Side-chain swaps in a minibinder against a DUF1353 domain-containing protein

The target is a DUF1353 domain-containing protein from Rhodospirillales.

Target sequence: MFLPSSAFRNVAFETPLRIERAIEAVRRDGARVEAILLAPYRVSFDWRNSRWSLTVPAGFKAAPSVPPALHGIVPFWGALFEASICHDYAYWTRCFDTDDSKGGRSHADALLASLMRSGGADFADTAEVYTAVNAFGGSHYFVNAYQPKNGLKLESGK

Starting binder sequence: MKITPQDNGGYEVEVDDYFIILARVDLRGRKIYAVQIKKVGSNAIYVEITEEEFEAIKKLIESLQ

Here is the predicted structure of the unmutated complex.
């Protein structure tokens, strides 16, 4: 199994992840909120020969979840949880649809894998998470609509 | 209704405000077959199924194409 984690290289975690645990039951898209960001969470990376960043804004009601197929197999806390904040945001905004509307979800899933690997998750755990979100994530992606104002930015200076 | 094949041999089916996923995945040597159904605004329902059930549902979906 080849991971597309090499699509996003030279990952930098620009800020710490600062959250408050949520007890809110459900977001508008039906997802259970797990955390609310207290400050922007920013990561940067090389993608398609340019430097980019993704900023998840303060106040974002994050619903990162492990696909049910992985319950009890891959630890949720740690690298997966932090990467899944960005993944949830990319699904919520469909921010990668500006590049390729047919491939926007695939870019989000590849970013999840790259962030997990850069955050210290091993290859096997990362491959299983990627496999599961790729198989089951469509129902969580396609219920959202593209948001033109989102945190994905081309950085100046490259 | 839009039916899109997955690389795993399953399908994604969009119909009205439902999104239905039939999938086969191999996780650490364990083969998992599942159906997931999501209605807009609701939690997804996820059910693990047998290989025989997967093949039957797959054939049903293919008959709709």
């Amino acid at each position: 199994m080849f991971l597309p984690s090499s699509a996003f290289r030279n990952v930098a975690f620009e800020t710490p992840l600062r959250i408050e645990r949520a007890i809110e039951a459900v977001r508008r898209d039906g997802a259970r909120v797990e955390a609310i960001l207290l400050a922007p969470y920013r990561v940067s990376f090389d993608w398609r020969n340019s430097r980019w960043s993704l900023t998840v804004p303060a106040g974002f009601k994050a619903a990162p979840s492990v696909p049910p197929a992985l319950h009890g197999i891959v630890p949720f806390w740690g690298a997966l949880f932090e990467a899944s904040i960005c993944h949830d945001y990319a699904y919520w905004t469909r921010c990668f649809d500006t590049d390729d509307s047919k491939g926007g979800r695939s870019h989000a899933d590849a970013l999840l894998a790259s962030l997990m690997r850069s955050g210290g998750a091993d290859f096997a755990d990362t491959a299983e998470v990627y496999t599961a979100v790729n198989a089951f994530g469509g129902s969580h992606y396609f219920v959202n609509a593209y948001q033109p104002k989102n945190g994905l930015k081309l950085e100046s200076g490259k | 209704m839009k039916i899109t094949p997955q690389d795993n041999g399953g399908y994604e089916v969009e119909v009205d405000d439902y999104f239905i996923i039939l999938a086969r995945v191999d996780l650490r040597g364990r083969k998992i077959y599942a159906v997931q159904i999501k209605k807009v605004g609701s939690n997804a329902i996820y059910v693990e199924i047998t290989e025989e059930e997967f093949e039957a549902i797959k054939k049903l979906i293919e008959s709709l194409q």

Every structure and binding outcome described here is predicted by computation rather than measured.

The first variant is F19→P + A34→E. The binder's F19 rests against the target's G138, S139 and F142, and its A34 against the target's F136. Next to the parent sequence, meaning the best design so far, the variant is predicted to bind far worse. No reliable complex emerges. Proline may disrupt the strand, and glutamate would place a charge against an aromatic ring.

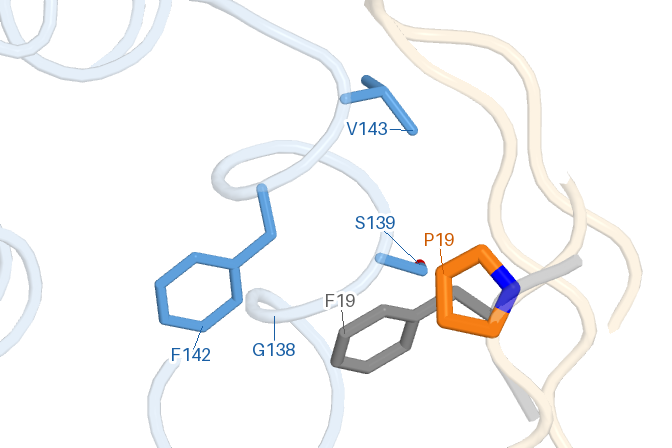
F19→P overlaid on the parent's pose near target G138, S139, F142 and V143, with the old side chain gray, the new one orange and the target's residues blue. In every panel, a dashed line is a polar contact in that particular model; the text follows the consensus of the predictions, so the two can differ.

In L27→F + Y46→F, the original leucine meets target A69, L70, E128 and T131, and the tyrosine meets P68 and F136. The pair impairs predicted binding. F27 trades T131 for A132, while F46 keeps the tyrosine's partners. Either a poorly fitting ring at 27 or the missing hydroxyl at 46 could be responsible.

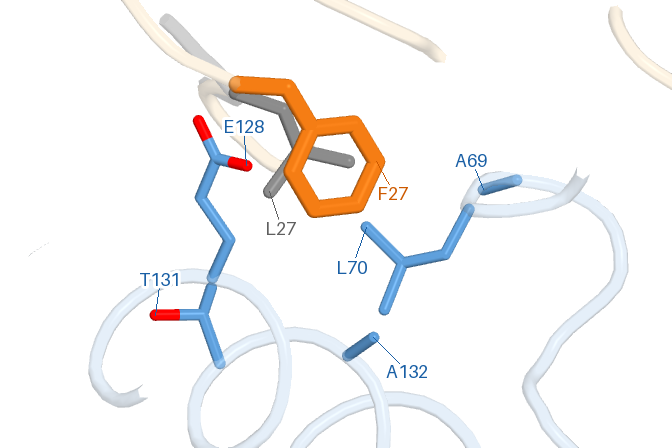
L27→F with target A69, L70, E128, T131 and A132.

F19→R + K38→Q replaces the ring beside target F142 and a lysine that hydrogen-bonds to the target's D29 backbone and lies against S139 and V143. The modelled interface becomes weaker. R19 retains only S139, and Q38 gives up D29 and V143 for hydrogen bonds to S139 and the H140 backbone. These apparently do not make up for the losses.

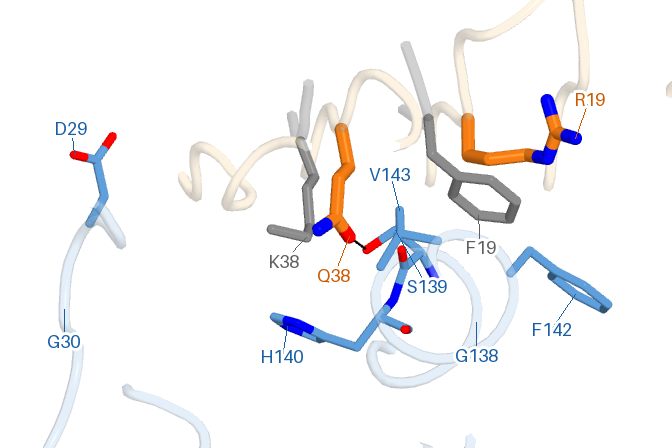
F19→R + K38→Q with target D29, S139, H140, F142 and V143.

F19→I + A23→L alters the same ring and an alanine facing target F136. Predicted binding is far worse than that of the parent sequence, with no dependable placement of the binder. Leucine may crowd F136, though the loss of the ring could also contribute.

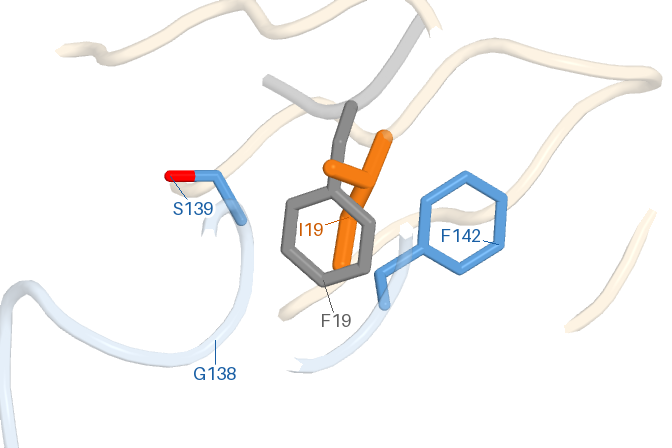
F19→I with target G138, S139 and F142.

K38→R + N43→K changes the lysine that reaches target D29 and a loop asparagine that grazes target G30, A31 and R32. Per the model, binding moves neither up nor down, and the parent sequence stays. R38 keeps the lysine's contacts and adds a hydrogen bond to H140, while K43 only brushes G30. The binder's Q36 loses its bond to the F136 backbone, perhaps offsetting the gain.

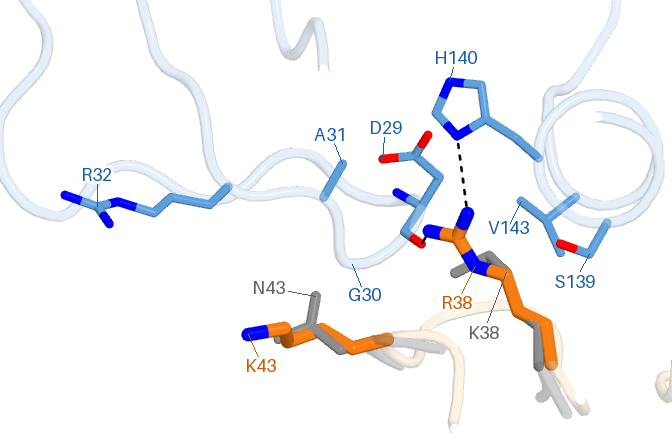
K38→R + N43→K with target D29, G30, A31, R32 and H140.

In I21→R + Q36→Y, both original residues lie against target F136, and both reach S139; the glutamine hydrogen-bonds to S139 and the F136 backbone. The variant's predicted affinity sinks far below that of the parent sequence, and its position on the target is uncertain. A charge and a bulky ring probably suit this closely packed patch poorly.

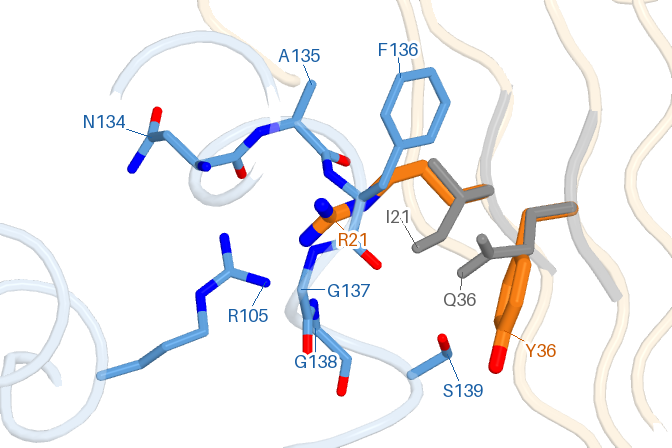
I21→R + Q36→Y overlaid on the parent's pose near target A135, F136 and S139.

A34→W swaps the alanine against target F136 for the largest side chain. Next to the parent sequence, it is expected to bind worse. W34 reaches A69 as well as F136, but the binder's E12 loses its salt bridge to target R105, L27 leaves A69 and F19 leaves G138. The binder's K2 also nears the like-charged target K102. The added bulk seems to shift the binder.

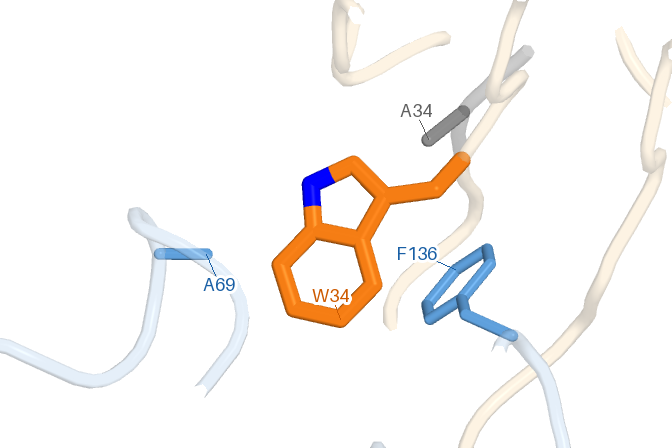
A34→W with target A69 and F136.

I32→M replaces a strand residue that only skims target A69. The swap impairs computed binding. M32 now presses on A69, but the binder's V25 loses F136 and its L27 loses T131, suggesting that the closer contact comes at its neighbors' expense.

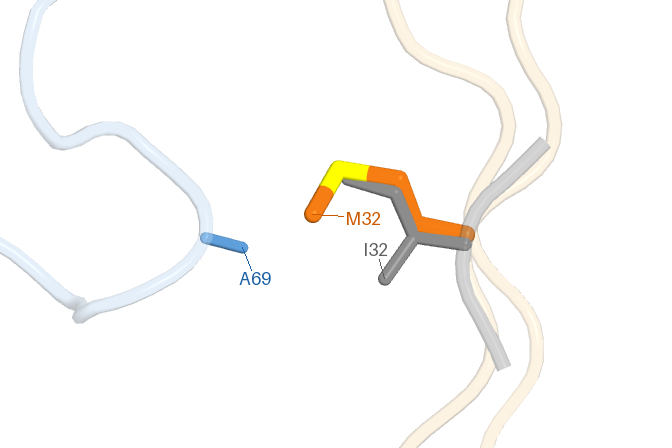
I32→M with target A69.

A34→V returns to the alanine on target F136. The interface is predicted to become weaker. Valine keeps F136, and small gains elsewhere accompany the loss of L27's contact with target T131 and K38's with V143. As tryptophan also hurts, position 34 probably has little room beyond a methyl group.

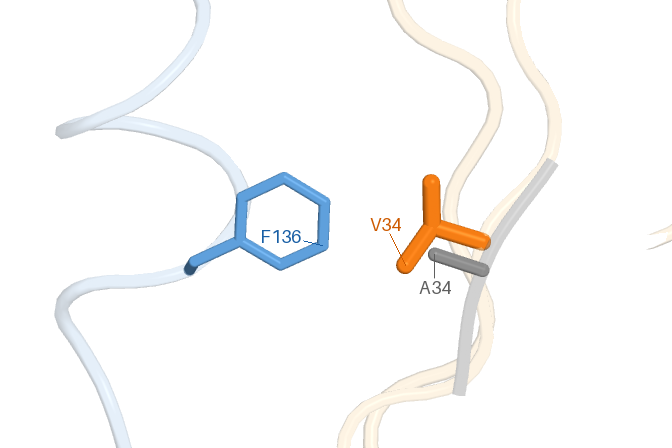
A34→V with target F136.

F19→I + Y46→E removes the rings that cover target G138, S139 and F142 on one side and P68 and F136 on the other. Modelled binding is worse than that of the parent sequence. I19 loses G138, and both E46 and the binder's I21 lose F136, which plausibly leaves that nonpolar ring poorly covered. A complex still forms with I19, hinting that A23→L contributes to the larger drop seen with F19→I + A23→L.

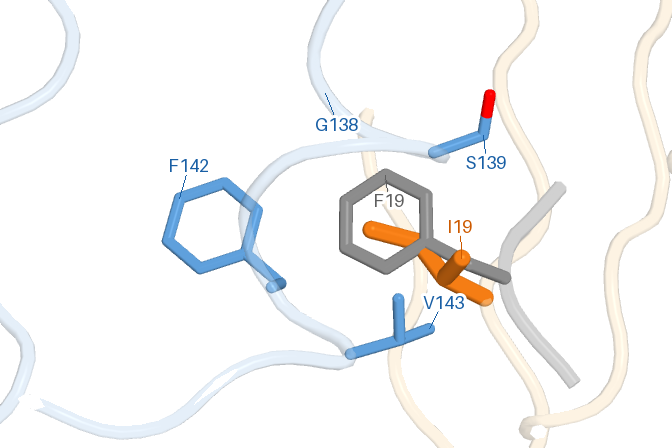
F19→I with target G138, S139, F142 and V143.

L27→N puts an amide in place of the leucine among target A69, L70, E128 and T131. Per the model, binding moves downward. N27 holds only E128, probably because a shorter, polar side chain cannot fill this largely nonpolar site.

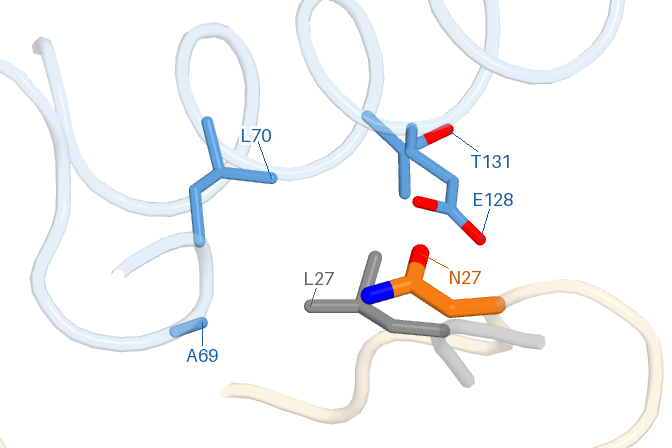
L27→N with target A69, L70, E128 and T131.

E12→R + R30→F changes the glutamate paired with target R105 and a binder arginine at the fringe of target A69 and I73. Predicted affinity falls far below that of the parent sequence, and no credible binding arrangement is found. Repulsion between R12 and R105 is a likely cause, though neither swap is tested alone.

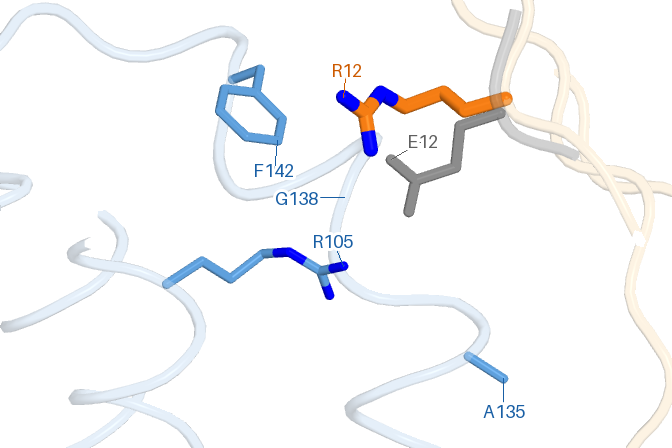
E12→R with target R105, A135, G138 and F142.

L27→Y again replaces the leucine touching target A69, L70, E128 and T131. Next to the parent sequence, it binds worse in the model. Like phenylalanine, tyrosine exchanges T131 for A132. Together with the asparagine result, this suggests that the site selects for leucine's shape as well as its nonpolar character.

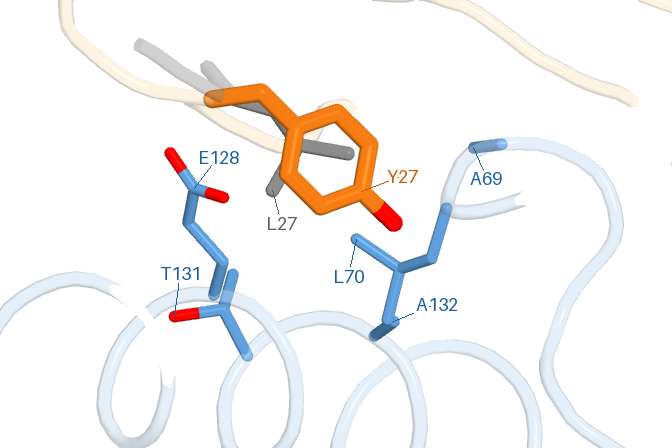
L27→Y with target A69, L70, E128, T131 and A132.

Q36→T + K38→L replaces the side chains that hydrogen-bond to target S139 and the backbones of F136 and D29. The pair severely impairs predicted binding, leaving no well-defined complex. Threonine is probably too short to reproduce glutamine's bonds, and leucine's side chain can make none.

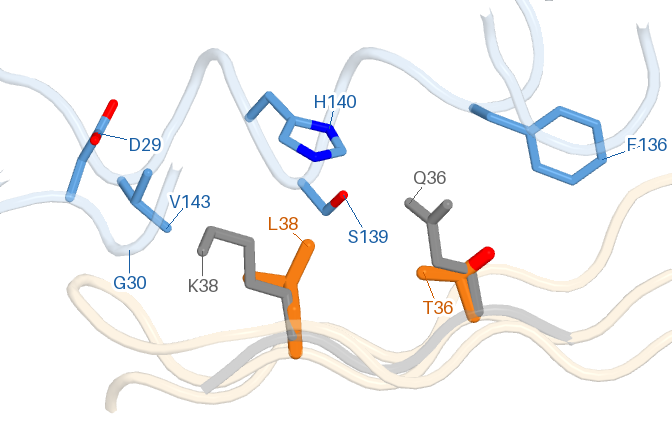
Q36→T + K38→L overlaid on the parent's pose near target D29, F136, S139 and V143.

G41→S + A44→R alters loop residues in faint contact with the target, the glycine near R28, D29 and G30 and the alanine near H140. The modelled interface becomes neither stronger nor weaker, so neither swap is retained. S41 remains peripheral, while R44 settles against P68 and H140. Its new contacts may only repay the cost of restraining a flexible side chain.

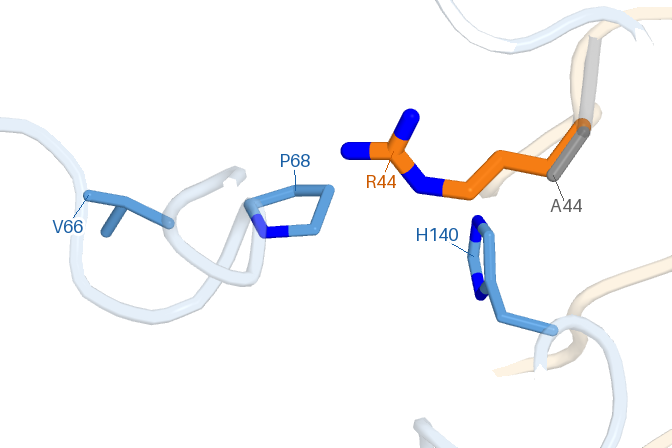
A44→R with target V66, P68 and H140.

N43→D adds a negative charge to the loop position that grazes target G30, A31 and R32. Predicted binding is better than that of the parent sequence, and this variant becomes the new parent. D43 merely brushes G30, so the contacts do not explain the gain. Longer-range attraction to the target's R32 is one possibility.

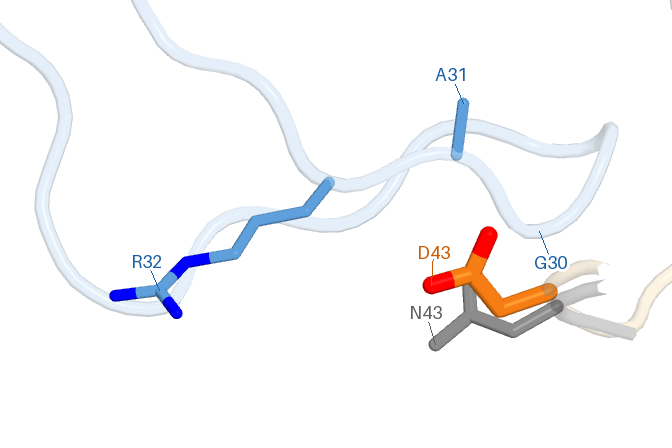
N43→D with target G30, A31 and R32.

K38→T shortens the residue that reaches the target's D29 backbone, S139 and V143. Per the model, binding moves downward from the new parent sequence. T38 touches and hydrogen-bonds to S139 but loses D29 and V143. As with glutamine, a local bond seems a poor substitute for the reach of a long, positive side chain.

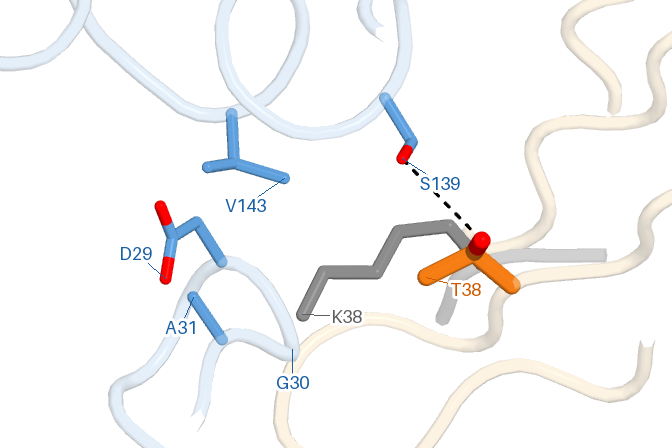
K38→T with target D29, G30, A31, S139 and V143.

K38→R + A44→F changes that same lysine and an alanine that now has no consistent target partner. The variant's affinity probably rises above that of the parent sequence, and both swaps are kept. R38 preserves the lysine's contacts and adds a salt bridge to D29 and a hydrogen bond to H140. F44 lies against P68 and H140, and the binder's D43 closes onto G30. Charge pairing and aromatic packing may both help, but their shares are unknown, particularly as K38→R + N43→K brings no predicted gain.

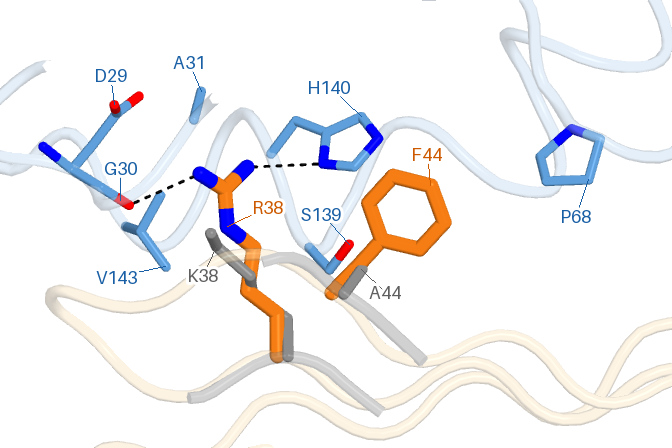
K38→R + A44→F with target D29, G30, P68, H140 and V143.

This last variant is the best overall. It carries K38→R + N43→D + A44→F and is predicted to bind far better than the starting design, with a confidently modelled interface.

Final binder sequence: MKITPQDNGGYEVEVDDYFIILARVDLRGRKIYAVQIRKVGSDFIYVEITEEEFEAIKKLIESLQ

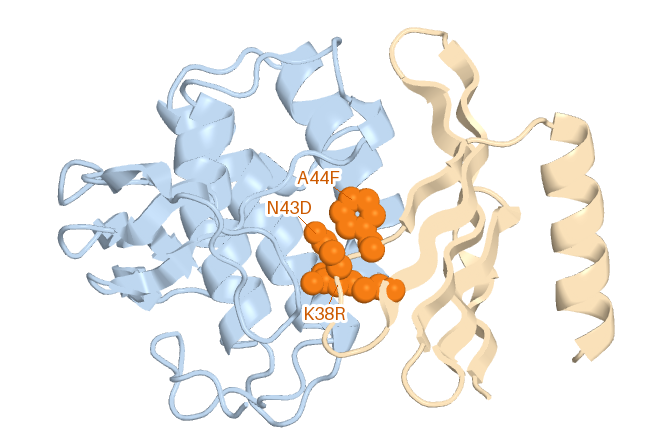
The final complex, with the target pale blue, the binder pale orange and side chains that differ from the start as orange spheres.

Against this target, the predictions favor a closely fitted, mostly nonpolar sheet around the target's F136, formed by the binder's I21, A23, V25, A34 and Y46. Position 34, and probably 23, should stay small. Leucine suits position 27, beside target A69, L70 and T131, and isoleucine is preferred to methionine at 32. Every variant lacking F19, the ring against target F142, fares worse, although each carries another swap too.

Around this core, the favored design keeps an acid at 12 for target R105, glutamine at 36 for the F136 backbone and S139, and the untested binder R28 paired with target D125 and E128. Position 38 appears to need a long, positive side chain directed at target D29. The predicted gains come in and beside the following loop, from aspartate at 43 and from arginine at 38 together with phenylalanine at 44. The predictions argue against extra bulk or charge near F136, a ring or an amide at 27, and short or uncharged residues at 38.